# Tuning a minibinder against a bacterial FeS cluster biogenesis domain-containing protein

Target, an FeS cluster biogenesis domain-containing protein: MDDIATYDFNSLPPITLTEAAIAYVRQQIHKRGKGIGLRIRIKTTGCSGKSYQPEIADTVEKDELIFKVTDDVAVITHKNDFIFYLKGVQIDFQRQGLNAAFKYLNPNEKGSCGCGESFTT

Starting binder: GYYELQVVLKADGKYYAFLFSYDEDEKKLYLEKEVLEDPGSSEYYEIKLPPKDFKDMSEEEVLELVKKAAKKIGLNPDDITILEFELVKR

Predicted structure:
Amino acid sequence: MDDIATYDFNSLPPITLTEAAIAYVRQQIHKRGKGIGLRIRIKTTGCSGKSYQPEIADTVEKDELIFKVTDDVAVITHKNDFIFYLKGVQIDFQRQGLNAAFKYLNPNEKGSCGCGESFTT
Amino acid sequence: GYYELQVVLKADGKYYAFLFSYDEDEKKLYLEKEVLEDPGSSEYYEIKLPPKDFKDMSEEEVLELVKKAAKKIGLNPDDITILEFELVKR
């Protein structure tokens, strides 16, 4: 198996955050007292689809990519999640009533199961 | 069950993302091919002869599947370099 490091994954469309998402992530890092940014994982879900699993990251783990958004906020994801699911995704933050959630504009999405945080390819 | 085989490869001077999807209940194998330098270029194919044990393939078996699929879609199987693969169970 050849070394994956020979391909420049930074040539693909990056994950981006809106100003609202940046502000929310910065607030969460501040409240938590540490963090370098937002990690997105992909988890298989019941609607024959995938869902986004956000968390605040402290470090970059093995085989992860990092996309600097601002001096103090980055987006982190596993290289395969980026290649297959997350390239070009824009992450927004929105409030619906009492619920606050990230919203994902995903150009790779073929459909959703109506829950708003799941997609199919 | 539902399985995905995620493959990053180089062929004919281009980089590809091959996503194989296998549904054990339907016994159908699909390939989504994307040229990485051309995001949104996805093309979809049904592979009518899936491997007999999709969920438990060795590296050599993955290479053979990738070569067979590539040949069917018009790529030169001898010009394939697999850069990364991962099998994901649903």

All structures and outcomes described here are computed predictions, and none has been checked by experiment.

## 1. V8Y/Y15V/E32M/E43T

With V8Y/Y15V/E32M/E43T, predicted binding is improved over the starting design. On the binder's first strand, V8 touches target I4, I83 and F84; Y8 keeps I4 and I83 and adds a hydrogen bond to N80. Binder M32, replacing a glutamate that only grazes target T121, gives target F84 a nonpolar partner. Binder position 15 trades target Y7 for M1, while position 43 makes no steady contact.

The binder also shifts on the target, and no single mutation can take the credit. This variant becomes the template for further mutations.

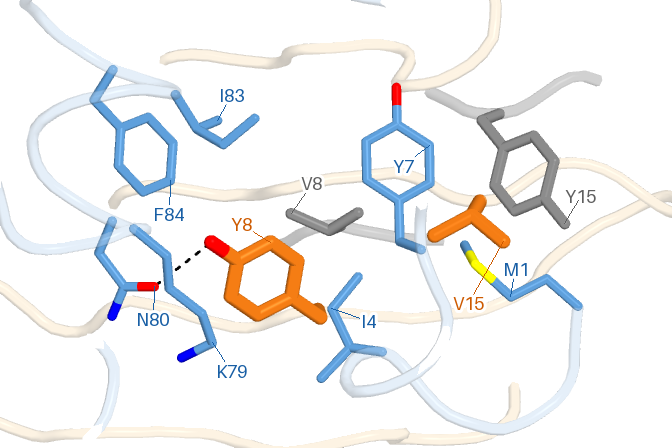
V8Y/Y15V near target M1, Y7, N80 and F84, with old side chains gray, new ones orange and target residues blue. In every panel, a dashed line is a polar contact in that particular model; only those that persist from model to model count as bonds in the text.

## 2. K14I/G40N

K14I/G40N improves predicted binding, and both mutations join the template. Neither strand position 14 nor loop position 40 of the binder steadily touches the target, before or after, so contacts do not explain the gain.

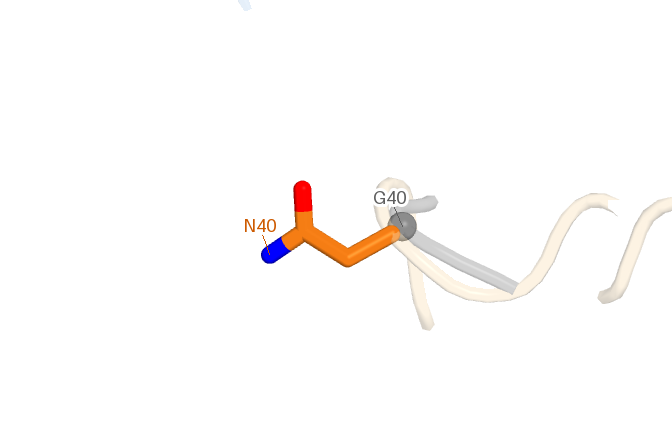
G40N, with no target residue near enough to draw.

## 3. L19V/R90Q

For L19V/R90Q, predicted binding is greatly reduced, and no reliable complex emerges. The template's L19, on the second strand, lies against target F84 and Y85. Its terminal R90 forms a salt bridge with target D81 and a hydrogen bond to the I42 backbone. Valine has less reach and glutamine has no charge, so either could be responsible.

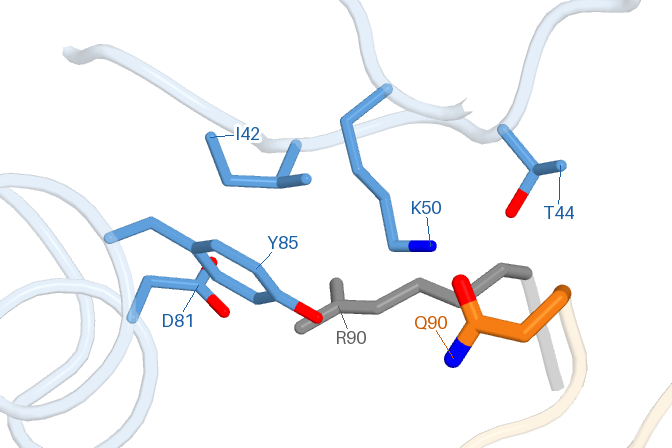
R90Q overlaid on the template's pose, near target I42 and D81.

## 4. Y8I/E37Q

Y8I/E37Q sharply reduces predicted binding and leaves the binder's placement uncertain. An isoleucine side chain cannot reproduce the hydrogen bond from binder Y8 to target N80. Because binder E37 only brushes target Y7, losing the tyrosine seems the likelier cause.

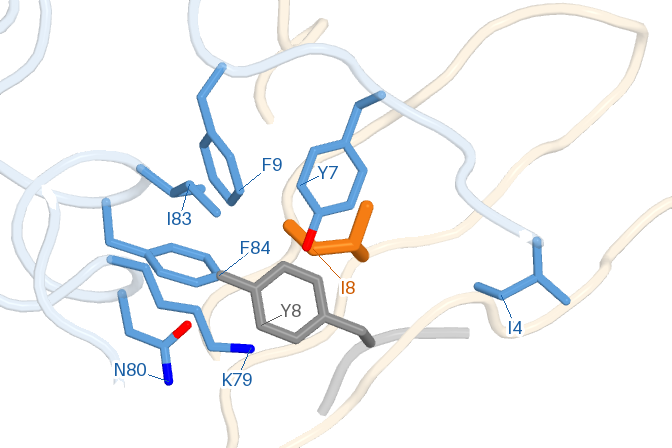
Y8I among target I4, N80 and I83.

## 5. Y8I/L19A/E34Q/E86P

When Y8I/L19A/E34Q/E86P is introduced, predicted binding is much reduced. In a shifted complex, binder I8 meets target F9, I83 and F84, but binder positions 8 and 86 both lose their hydrogen bonds to target N80. Binder A19 scarcely reaches target F84 and Y85, and Q34 exchanges a salt bridge with target K87 for hydrogen bonds to K87 and N108. Proline may also distort the binder's fifth strand.

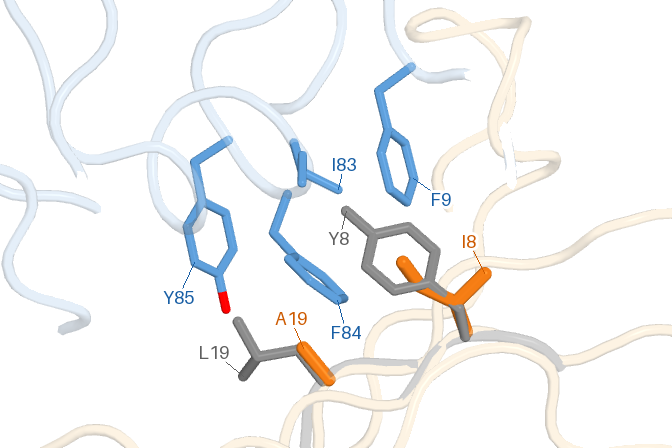
Y8I/L19A near target F9, I83, F84 and Y85, with the template overlaid on the new pose.

## 6. L19Y/E86L

The L19Y/E86L variant has strongly reduced predicted binding and no dependable bound structure. Tyrosine may be too bulky for the place binder L19 fills beside target F84, while leucine cannot supply the hydrogen bond from binder E86 to target N80.

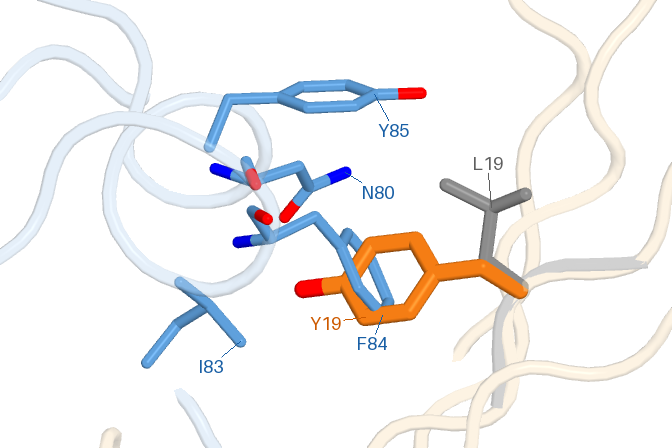
L19Y overlaid on the template's pose, beside target F84 and Y85.

## 7. E37D/E86M

With E37D/E86M, predicted binding is improved. Where the binder's loop residue E37 only brushes target Y7, the shorter D37 rests against it and forms a hydrogen bond. Binder M86 gives up the hydrogen bond to target N80 and leans on target H78, so that bond appears dispensable.

Elsewhere, binder L36 gains contact with target I83, while binder K10 loses its salt bridge to target D2. Both mutations enter the template, their separate contributions unresolved.

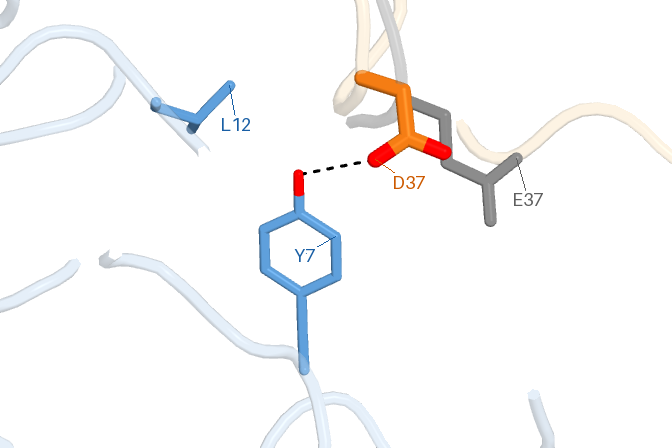
E37D beside target Y7 and L12.

## 8. Y30F/R90E

Y30F/R90E greatly reduces predicted binding, and the binder cannot be placed with confidence. Binder Y30 has no steady target partner. Charge reversal at position 90 is the more plausible cause, since it would put a carboxylate near target D81 in place of a salt bridge.

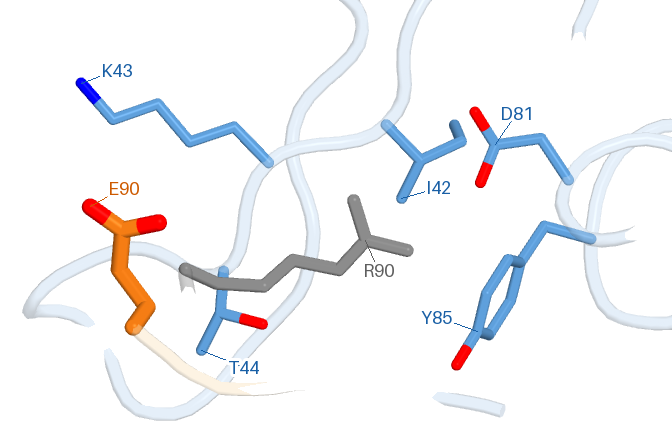
R90E near target I42, T44 and D81.

## 9. Y8M/L19W

For Y8M/L19W, predicted binding is severely reduced, with no well-defined complex. Methionine lacks the ring and hydroxyl that binder Y8 presents to target I4, N80 and I83. Tryptophan may crowd target F84, where binder L19 fits in the template.

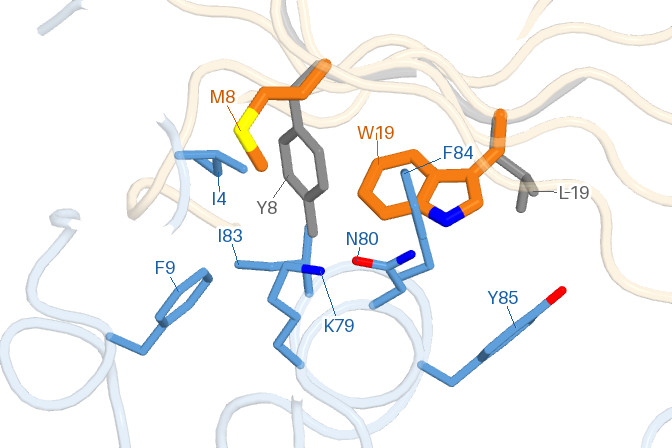
Y8M/L19W overlaid on the template's pose, near target I4, N80 and F84.

## 10. F18G/D37K

F18G/D37K leaves predicted binding much reduced. Binder K37 loses the aspartate's hold on target Y7, and the binder shifts, separating its Y8, V15 and M32 from target I83, M1 and F84, respectively. Binder position 18 only grazes target F84 either way, but glycine there may destabilize the second strand.

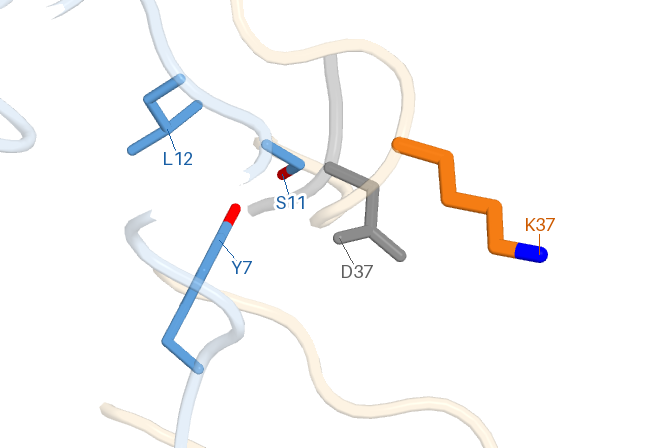
D37K near target Y7, S11 and L12.

## 11. E4I/R90W

With E4I/R90W, predicted binding is sharply reduced and no convincing arrangement is found. In the template, E4 hydrogen-bonds to target Y85 and R90 pairs with target D81. The hydrophobic replacements probably suit these polar interactions poorly.

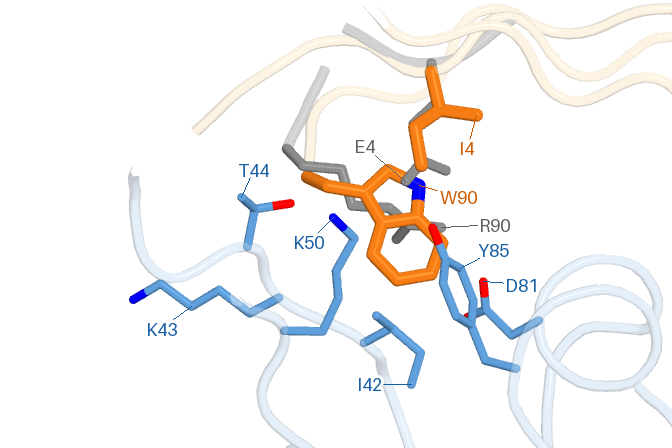
E4I/R90W overlaid on the template's pose, near target I42, D81 and Y85.

## 12. Y8V/V15Y/M32E/K48I

Y8V/V15Y/M32E/K48I, which restores three starting residues, greatly reduces predicted binding. Binder V8 cannot hydrogen-bond to target N80, Y15 moves from target M1 back to Y7, and E32 leaves target F84. As the complex shifts, binder D37 also loses its hydrogen bond to target Y7. This supports Y8, V15 and M32 as a group, although K48I, without steady contacts, could contribute.

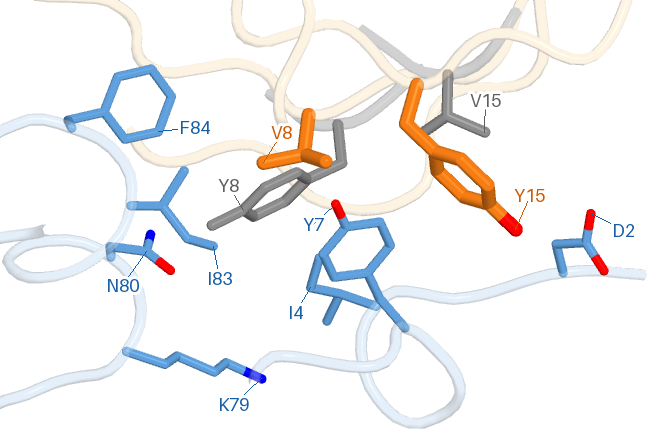
Y8V/V15Y near target I4, Y7, N80 and F84.

## 13. D37P/E84W

The D37P/E84W variant shows strongly reduced predicted binding, and its bound position is unresolved. Proline removes the side chain that hydrogen-bonds to target Y7 and constrains the binder's loop. On the fifth strand, tryptophan cannot replace the salt bridge from binder E84 to target K79.

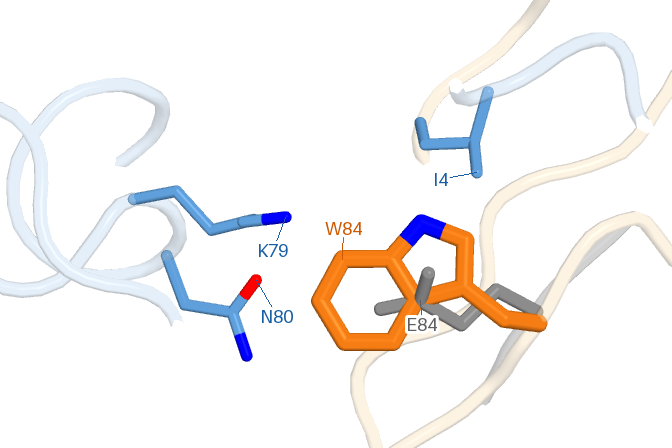
E84W beside target I4, K79 and N80.

## 14. D37L/T43E

After D37L/T43E, predicted binding is greatly reduced. Binder L37 still touches target Y7 but makes no hydrogen bond, and binder P39 parts from target K87. Gains elsewhere, including a salt bridge from binder K10 to target D2, do not compensate. Nonpolar contact with Y7 thus seems insufficient, though T43E, which touches nothing steadily, may act indirectly.

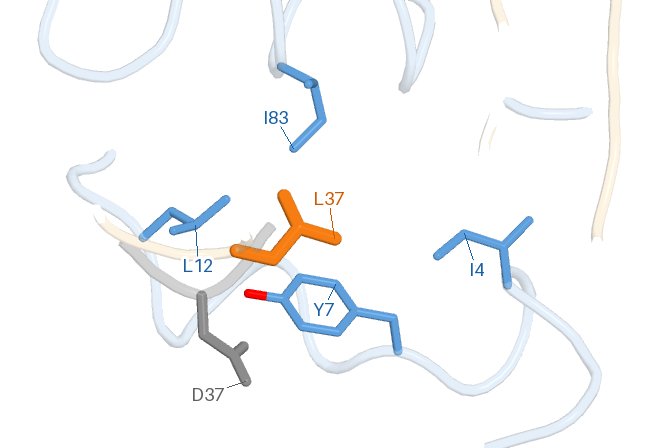
D37L near target Y7, L12 and I83.

## 15. Q6M/T43H/Y44S/R90F

Q6M/T43H/Y44S/R90F severely reduces predicted binding and yields no trustworthy complex. Binder positions 43 and 44 have no steady partners in the template. The likelier losses are the hydrogen bond from binder Q6 to target N80 and the polar links from R90 to target I42 and D81.

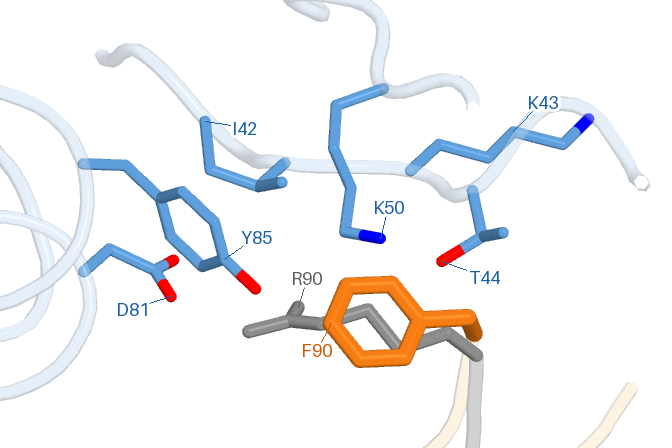
R90F overlaid on the template's pose, near target I42 and D81.

## 16. D23N/P39Y

For D23N/P39Y, predicted binding is much reduced, and the binder has no settled placement. Binder D23 makes no steady contact, whereas P39 nestles against target P13 and K87. Tyrosine may be too large there, or may loosen a loop that proline shapes.

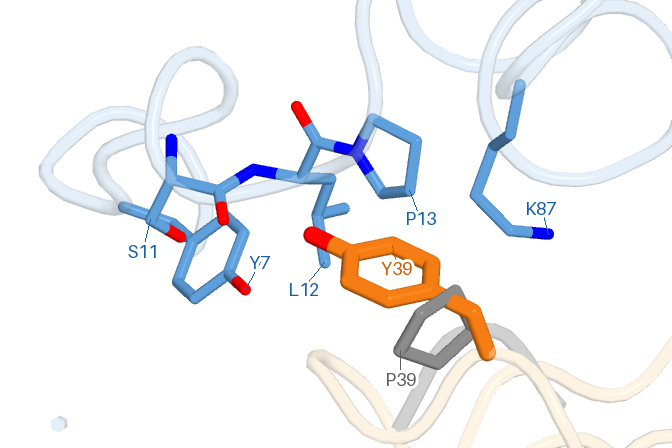
P39Y overlaid on the template's pose, near target P13 and K87.

## 17. Y30T/D37S/Y45R/I73E

Y30T/D37S/Y45R/I73E sharply reduces predicted binding, leaving the complex undefined. Of the replaced binder residues, only D37 steadily contacts the target, at Y7. Serine may not sustain that interaction, and the other mutations, particularly the charge introduced at helix position 73, may disturb the binder's fold.

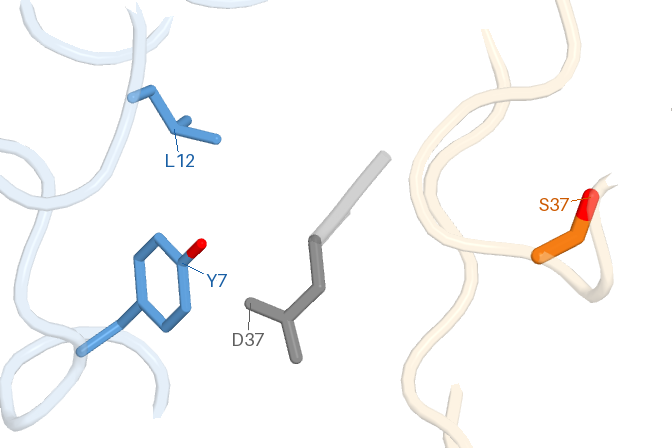
D37S overlaid on the template's pose, beside target Y7 and L12.

## 18. L19E/E46Q/M86L/R90K

With L19E/E46Q/M86L/R90K, predicted binding is greatly reduced and no reliable structure results. Binder E19 would bring a charge against the nonpolar ring of target F84. K90 stays positive but may not bridge target D81 and I42 as arginine does. M86L alters the partner of target H78, while binder E46 has no steady contact. These effects cannot be separated.

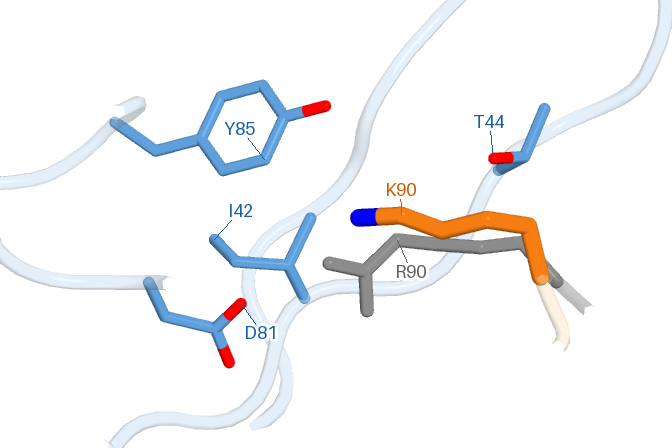
R90K overlaid on the template's pose, near target I42 and D81.

## The final design

Variant 7 is the best overall, with predicted binding greatly improved over the start. It carries V8Y/K14I/Y15V/E32M/E37D/G40N/E43T/E86M.

Final binder: GYYELQVYLKADGIVYAFLFSYDEDEKKLYLMKEVLDDPNSSTYYEIKLPPKDFKDMSEEEVLELVKKAAKKIGLNPDDITILEFMLVKR

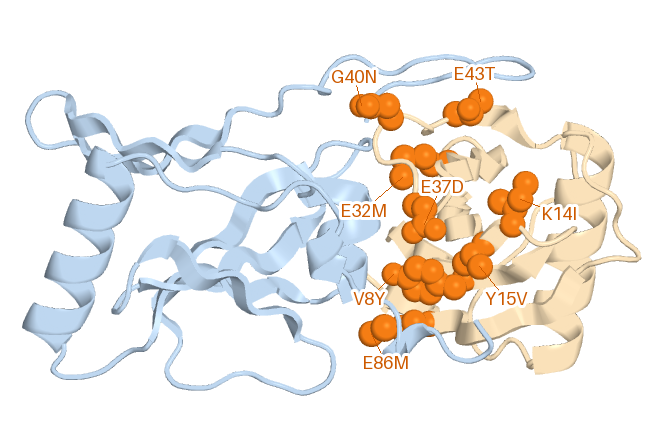
The final complex, with the target pale blue, the binder pale orange and side chains that differ from the start as orange spheres.

## What this target wants from a binder

The predictions favor a binder sheet that covers target I83 and F84 with modest nonpolar side chains: A17, L19 and M32, assisted by loop residue L36. Beside them, they favor residues that combine close contact with hydrogen bonding to target N80, namely binder Q6 and Y8. Binder V15 and M86 add contacts with target M1 and H78, and compact P39 meets target P13.

Around this patch, the predictions favor matched polar groups. Binder D37 and E4 hydrogen-bond to target Y7 and Y85, binder E34 and E84 pair with target K87 and K79, and binder R90 engages target D81 and the I42 backbone.

They disfavor variants that replace the binder's Y8 or R90, shrink, enlarge or charge L19, strip the carboxylate from position 37, or put glycine or proline into its strands. Since every variant combines mutations, each preference for a single position remains an inference.